Sequence changes in a nanobody designed against a Synechococcales cAMP phosphodiesterase

The target was a cAMP phosphodiesterase from Synechococcales: MRPLLVASLLLSPLALPGRAEAAPATREDMTLYTRIAAINVCISRAAKVDFDTAVSIAGETIAQVLKGQHQGQIAQVGTQELSIDELRKGSINSAVIGAVDICPDEVPAEVKTKVQEAIQNNGGG

The starting nanobody, numbered sequentially along its chain, was: QVQLVESGGGLVQVGGSLRLSCVVSGSIDVGYFLGWYRQAPGKRREMVADISSYGLTDYAGSVKGRFTISRDNAKKTSYLQMNNVKPEDTGVYYCRLFFFASYWGQGTQVTVSS

The two are predicted to dock like this:
């Protein structure tokens, strides 16, 4: 008359392997995420979404992935957890840079010029 | 190797103005923020302002309206214009390059005297 005692042994999740542990986003992760964000901007712009909205959506998407999957940590930065605001800023900036490469005609001319100047001069060579 | 070199610190009277500069040397092929942080004696380092590669700015509440961050991408330089300085602005000001890599300058002292 004790059919339910076995259920308590199944509730020992402390032994479950693969508990969701966030690892910092790798360089490969960041390359993929920023490319996805840039493509998203380009697609949104082709669909006539205004630029500010397009970059905000794309940037927020990547920022939330970084927050949720990686606890706001990016390996190239180190072990510091970045705030959601820092993640948004960096993700939007990266999406804009990528959009200039992928779909320059979908980026406002002033923004494109500033980005192209930054890329050319940051290369140092 | 990326290096950040701050300059322009010094003694400034309350209500005065000072302009800090940060020159980036070396090669970085990714988008990044340039920021200014400060640390007063006995306090934690705090964000003052930052600016994206395409000119979007953000400021700490304590400096908004008094400080202006800018960058000149051709010169690889960030500027912090400090106006109407207050005694609480005293501290070491650090330039930061951030997002895919985190680099700090060595800092420049700003001392506000009455």
């Amino acid at each position: 008359m004790r059919p339910l005692l076995v259920a308590s042994l199944l509730l020992s999740p402390l032994a479950l392997p693969g508990r969701a542990e966030a690892a910092p986003a790798t360089r490969e992760d960041m390359t993929l995420y920023t490319r996805i964000a840039a493509i998203n901007v380009c697609i949104s712009r082709a669909a006539k979404v205004d630029f500010d909205t397009a970059v905000s959506i794309a940037g927020e998407t990547i920022a939330q992935v970084l927050k949720g999957q990686h606890q706001g940590q990016i390996a190239q930065v180190g072990t510091q957890e970045l705030s959601i605001d820092e993640l948004r800023k960096g993700s939007i900036n990266s999406a804009v840079i990528g959009a200039v490469d992928i779909c320059p005609d979908e980026v406002p001319a002033e923004v494109k010029t500033k980005v192209q100047e930054a890329i050319q001069n940051n290369g140092g060579g | 190797q990326v290096q950040l070199v701050e300059s322009g610190g010094g003694l400034v009277q309350v209500g005065g103005s000072l302009r800090l500069s940060c020159v980036v040397s070396g090669s970085i092929d990714v988008g990044y923020f340039l920021g200014w942080y400060r640390q007063a004696p006995g306090k934690r380092r705090e964000m003052v302002a930052d600016i994206s590669s395409y000119g979007l700015t953000d400021y700490a509440g304590s400096v908004k309206g008094r400080f202006t961050i800018s960058r000149d991408n051709a010169k690889k330089t960030s500027y912090l214009q400090m106006n109407n300085v207050k005694p609480e602005d005293t501290g070491v000001y650090y330039c930061r390059l951030f997002f895919f890599a985190s680099y700090w300058g060595q800092g420049t002292q700003v001392t506000v005297s009455s």

All structures were modeled rather than measured, and every effect on binding should be read as a prediction drawn from them.

In round 1, F99Y in CDR3 was disfavored by the calculation relative to the starting design, which remained the template (the best design so far). F99 had rested against target M30, I74 and G90. The variant could not be placed reliably, so the cost of the added hydroxyl went unexplained.

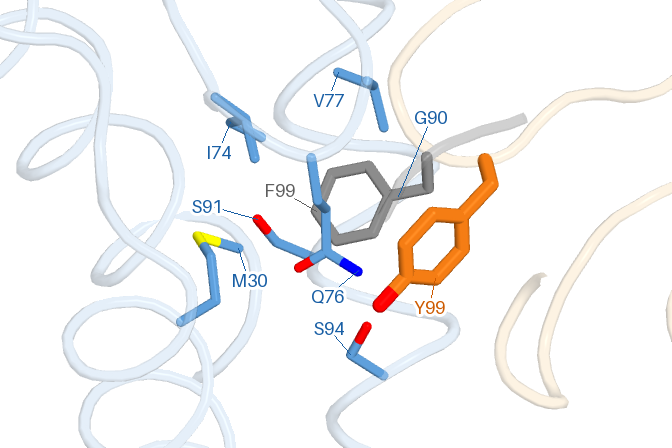
F99Y near target M30, I74, G90 and S91, with the old side chain gray, the new one orange and target residues blue. Dashes in these pictures mark polar contacts in a single prediction; the text counts only contacts that most of the models share.

Round 2 combined D29P, V30S and G31A in CDR1 with L56S in CDR2, and the set was disfavored. The three CDR1 residues had only grazed target N93, I97, N122 and G123, and L56 had made no consistent contact. No dependable pose emerged to show which change mattered.

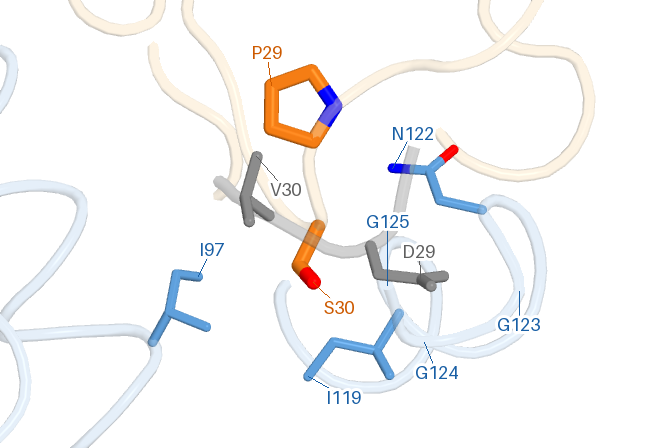
V30S and D29P beside target I97, I119, N122 and G123.

In round 3, F100E in CDR3 was strongly favored and entered the template. The phenylalanine had lain against target M30, T34 and S94, whereas the glutamate only brushed T34, Q76, V77 and S94. Binder F99 gained contact with target L87, while Y32 lost its hydrogen bond to target N122 and Y54 its packing against target N93. Removing the adjacent ring may have let F99 settle better into its largely hydrophobic pocket.

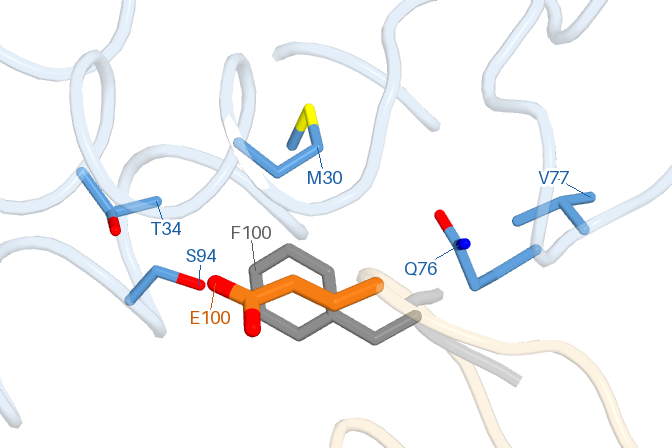
F100E among target M30, T34, Q76, V77 and S94.

Round 4 introduced V30S, F99S, E100Y and A101G, which the calculation disfavored. F99 had filled a pocket formed by target M30, L66, I74, L87, G90 and S91, but serine made no lasting contact. Y100 took over much of that site and hydrogen-bonded to target S91, while binder positions 30 and 101 stayed peripheral. A ring supplied from position 100 may have been an imperfect substitute, although no change was isolated.

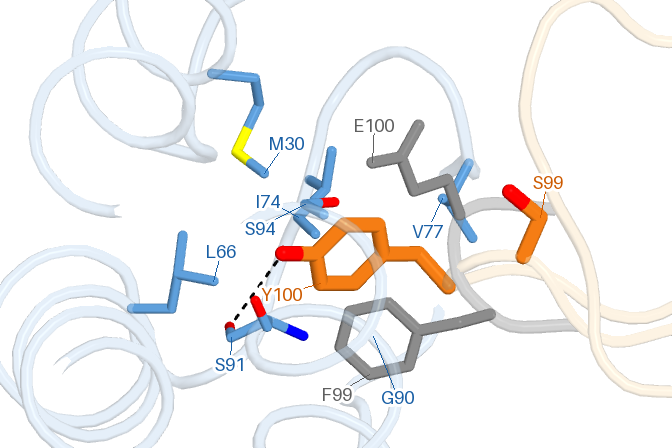
E100Y and F99S near target M30, L66, I74 and S91, with the old binder overlaid on the new pose.

S52A in CDR2, tested in round 5, was disfavored. Serine and alanine both made only marginal contact with target N93, and binder F33 and Y54 gained packing against that residue. These contacts did not account for the result.

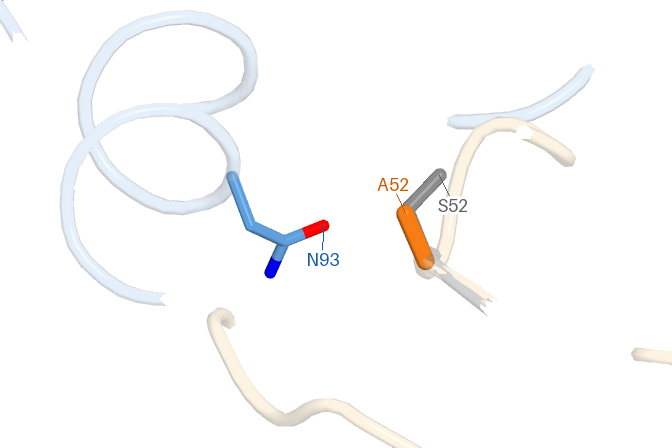
S52A next to target N93.

Round 6 returned to F99Y, which was now neither favored nor disfavored, so the template kept F99. Tyrosine occupied the same pocket and added a hydrogen bond to target S91, perhaps just repaying the cost of burying a polar group. The contrast with round 1 suggested that tolerance of the hydroxyl depended on the residue at binder position 100.

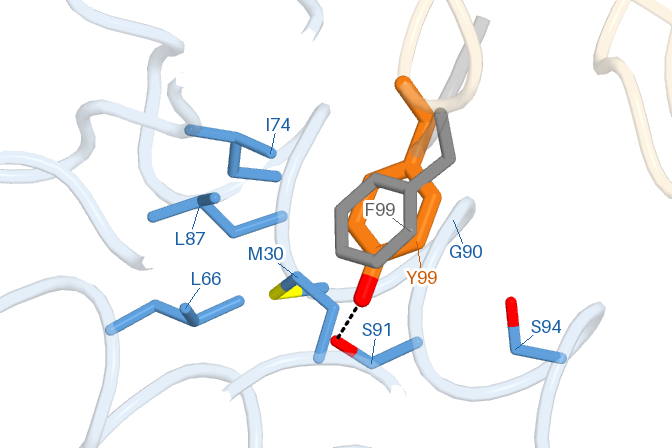
F99Y among target M30, L66, I74, L87, G90 and S91.

In round 7, the calculation strongly disfavored S52H. The serine had sat just within reach of target N93, and the variant had no reliable pose. An imidazole ring was possibly too bulky for the space between CDR2 and the target helix.

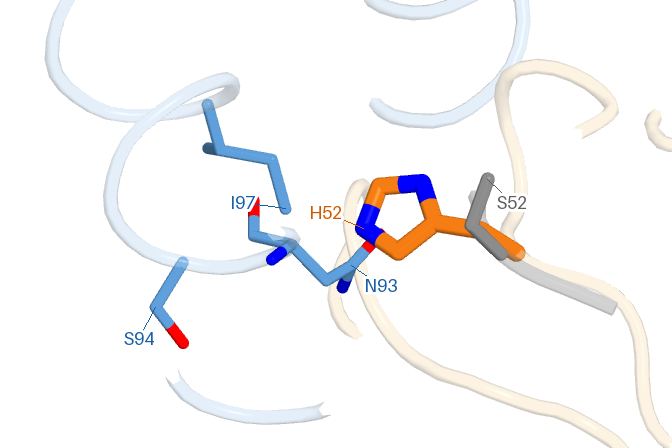
S52H near target N93, S94 and I97, with the variant overlaid on the template's pose.

Round 8 tested D50A in CDR2, and it was strongly disfavored. The aspartate had formed a salt bridge with target K89. Alanine still touched the lysine, and binder M47 joined it, but nonpolar contact apparently could not replace the paired charges.

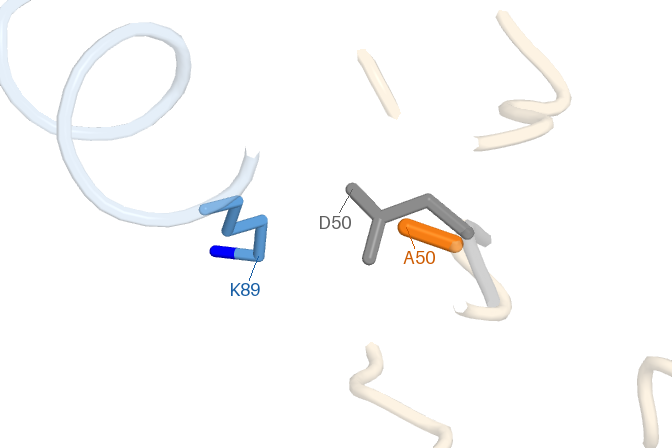
D50A opposite target K89.

F99L, in round 9, was strongly disfavored by the calculation. The phenyl ring had reached target M30, L66, I74, L87, G90 and S91, whereas the leucine variant could not be positioned with confidence. Because leucine is also hydrophobic, the pocket seemed to call for the size or flat shape of an aromatic ring.

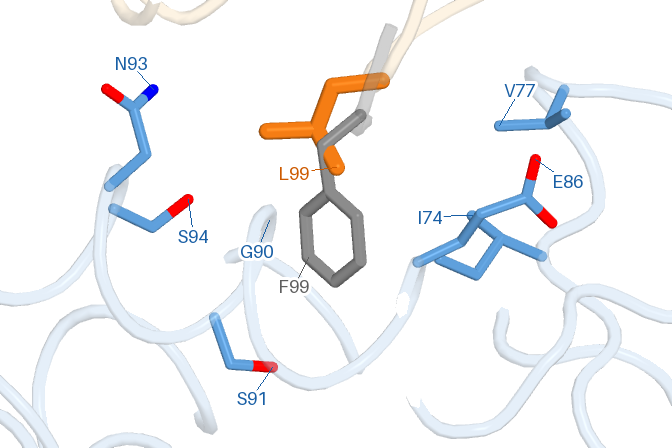
F99L near target I74, V77, G90, S91 and S94.

Round 10 brought together I28V, F33Y, S53G and Y54F, a combination that was strongly disfavored. In the template, I28 had skimmed target N122, F33 had leaned on target K89, S53 had hydrogen-bonded to target N93, and Y54 had covered target V96, V111 and V115. Losing two CDR2 hydroxyls and adding a flexible glycine might have loosened that loop, but the pose was too uncertain to tell.

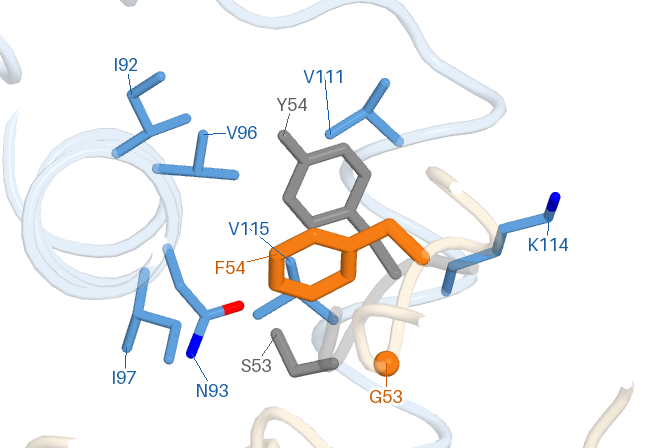
Y54F and S53G beside target N93, V96, V111 and V115.

In round 11, D50N was strongly disfavored. Asparagine has nearly the shape of the aspartate that had paired with target K89, but lacks its charge. Although no trustworthy pose was obtained, this result and D50A together pointed to the importance of the carboxylate.

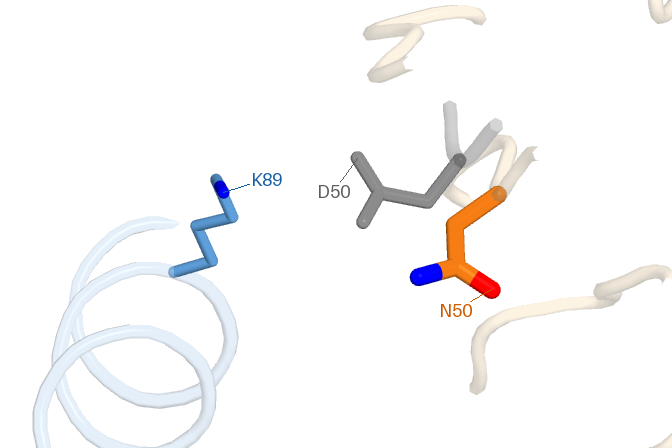
D50N opposite target K89.

Round 12 tested F33V in CDR1, which the calculation strongly favored, and the variant became the template. Phenylalanine had contacted target K89, whereas valine contacted N93. Binder S27 and N73 gained packing against target G123 and E117, respectively, and binder I28 recovered a main-chain hydrogen bond with target N122 seen in the starting design. The smaller, branched side chain probably let CDR1 sit more closely against the target.

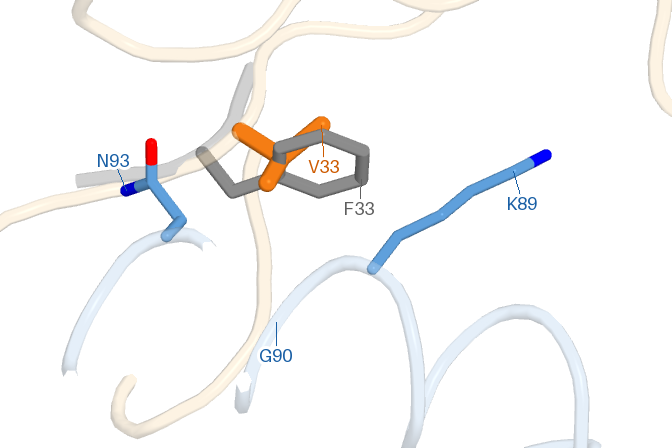
F33V beside target K89, G90 and N93.

The changes in round 13, S27T, G31Y, D50E and Y54G, were strongly disfavored. They altered the residue touching target G123, put a large ring where glycine had approached target N93, I97 and N122, lengthened the acid paired with target K89, and removed the ring covering target V96 and V111. Any of these could have contributed, and the model offered no credible pose.

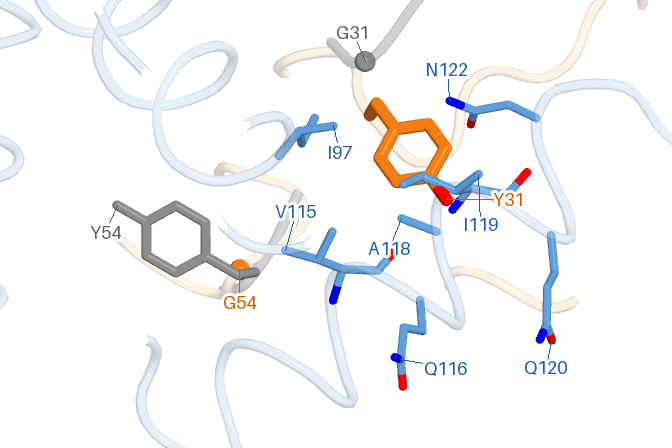
Y54G and G31Y near target I97, V115, I119 and N122, with the variant overlaid on the template's pose.

In round 14, the calculation was indifferent to S53E, and the template stood. Glutamate preserved the serine's hydrogen bonding to target N93, packed against it and added a hydrogen bond to target N122. Losses elsewhere may have offset this, since binder S27 left target G123, and binder V30 and R96 lost hydrogen bonds to target N122 and Q80, respectively.

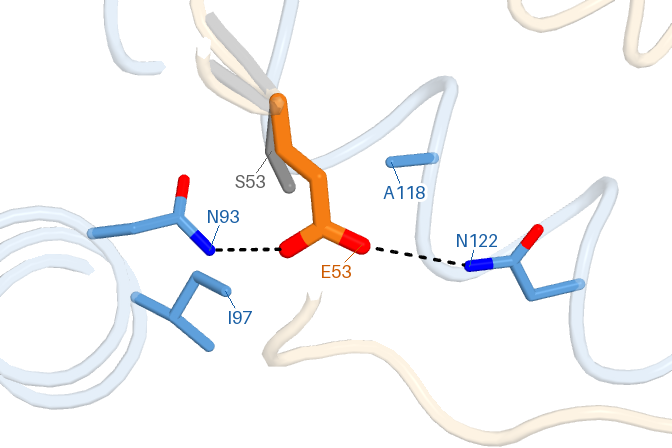
S53E among target N93, I97, A118 and N122.

Round 15 combined S27L, V33Y, Y54K and S102G and was strongly disfavored. The set returned a large ring to position 33, beside target N93, and replaced the tyrosine on hydrophobic target V96 and V111 with a charged residue. It also removed the serines touching target G123 and V77. The first two effects were plausible liabilities, but the pose was unresolved and neither was tested alone.

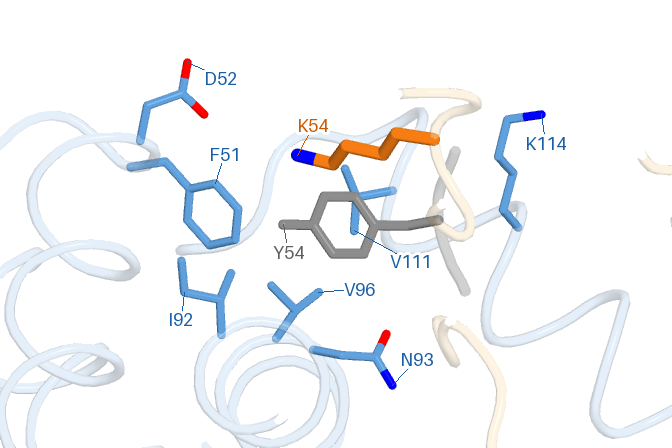
Y54K near target I92, N93, V96, V111 and K114.

In round 16, V33I, S52A, S53E and F99Y were favored together, and all four passed into the template. Isoleucine extended the valine's contact with target N93 to K89 and G90, and A52 now packed against N93. E53 kept the hydrogen bonds to target N93 and reached A118, while Y99 added one to target S91. Binder V30 settled against target I97, A118 and I119 but lost its hydrogen bond to N122, and binder Y37 lost one to target E86. Individually, in earlier templates, S52A, S53E and F99Y had brought no gain, so the benefit could have come from I33 or from the combination.

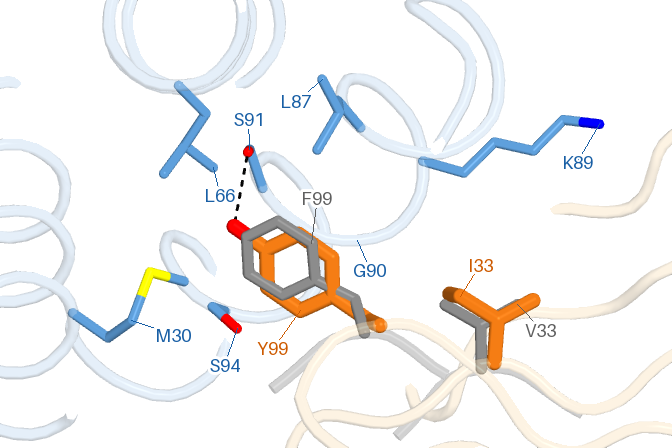
F99Y and V33I with target M30, L66, L87, K89, G90 and S91.

E100Y, in round 17, was strongly disfavored. The glutamate had by then been touching target M30 and hydrogen-bonding to Q76. Tyrosine instead lay against target M30, I74 and G90, with hydrogen bonds to S94 and the G90 backbone. The pose shifted, and binder V30, I33 and D50 lost packing against target I97, G90 and K89, respectively. A second ring appeared to compete for the site used by Y99, consistent with round 3.

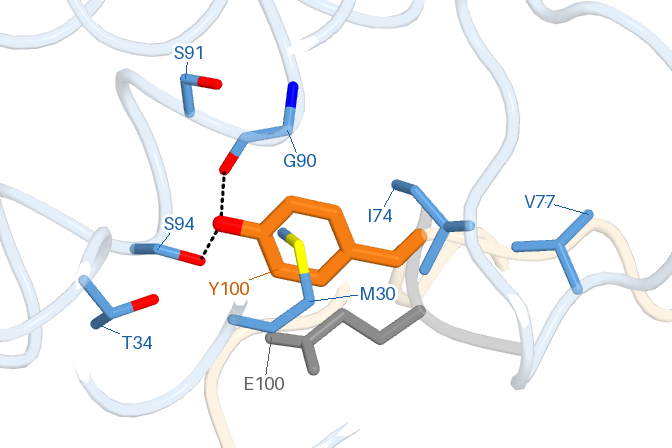
E100Y among target M30, I74, G90 and S94.

In round 18, the calculation disfavored F98I in CDR3. Both side chains lay against target E86, and binder E53 gained a hydrogen bond to target N122, so the contacts gave no clear reason for the outcome.

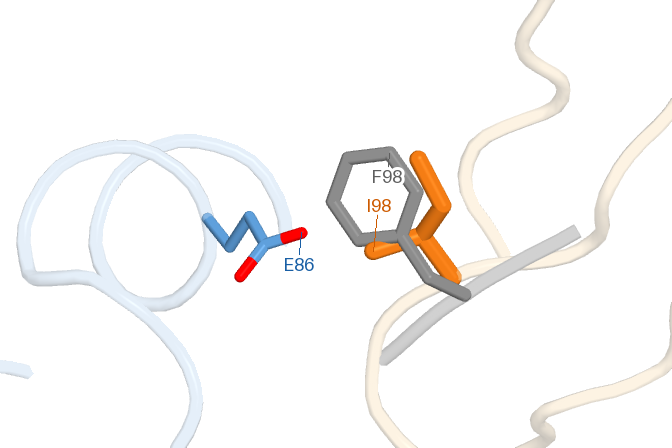
F98I next to target E86.

The best design overall came from round 16 and carried F33I, S52A, S53E, F99Y and F100E. It was strongly favored over the start, and its interface was predicted with confidence. Its sequence was: QVQLVESGGGLVQVGGSLRLSCVVSGSIDVGYILGWYRQAPGKRREMVADIAEYGLTDYAGSVKGRFTISRDNAKKTSYLQMNNVKPEDTGVYYCRLFYEASYWGQGTQVTVSS

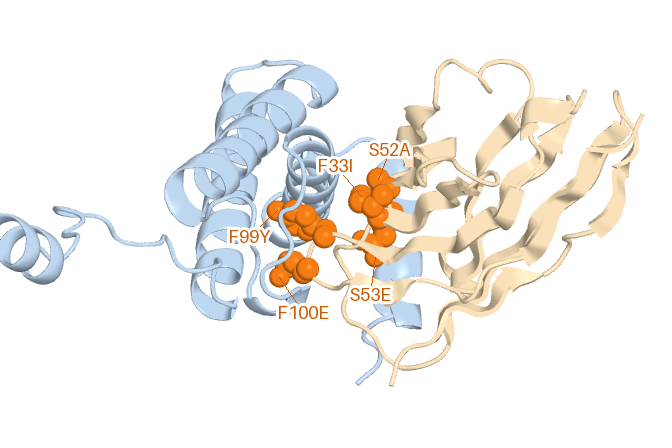
The final complex, with the target pale blue, the binder pale orange and side chains that differ from the start as orange spheres.

Taken together, the predictions favored a phenylalanine or tyrosine at binder position 99, seated among target M30, L66, I74, L87, G90 and S91, with glutamate beside it at position 100. They also favored aspartate at position 50 to pair with target K89, and a branched aliphatic residue at position 33 against the helix bearing target N93. That asparagine was best accommodated by a small residue at binder position 52 and by hydrogen-bonding serine or glutamate at 53, while phenylalanine was preferred to isoleucine at 98. Further modeled support, never tested in isolation, came from binder V30 and Y54 on hydrophobic patches and from salt bridges joining binder D58 to target K89 and binder R96 to target E86. The predictions argued against a second ring at position 100, a nonaromatic residue at 99, loss of the charge at 50, bulk at 52 and an aromatic side chain at 33.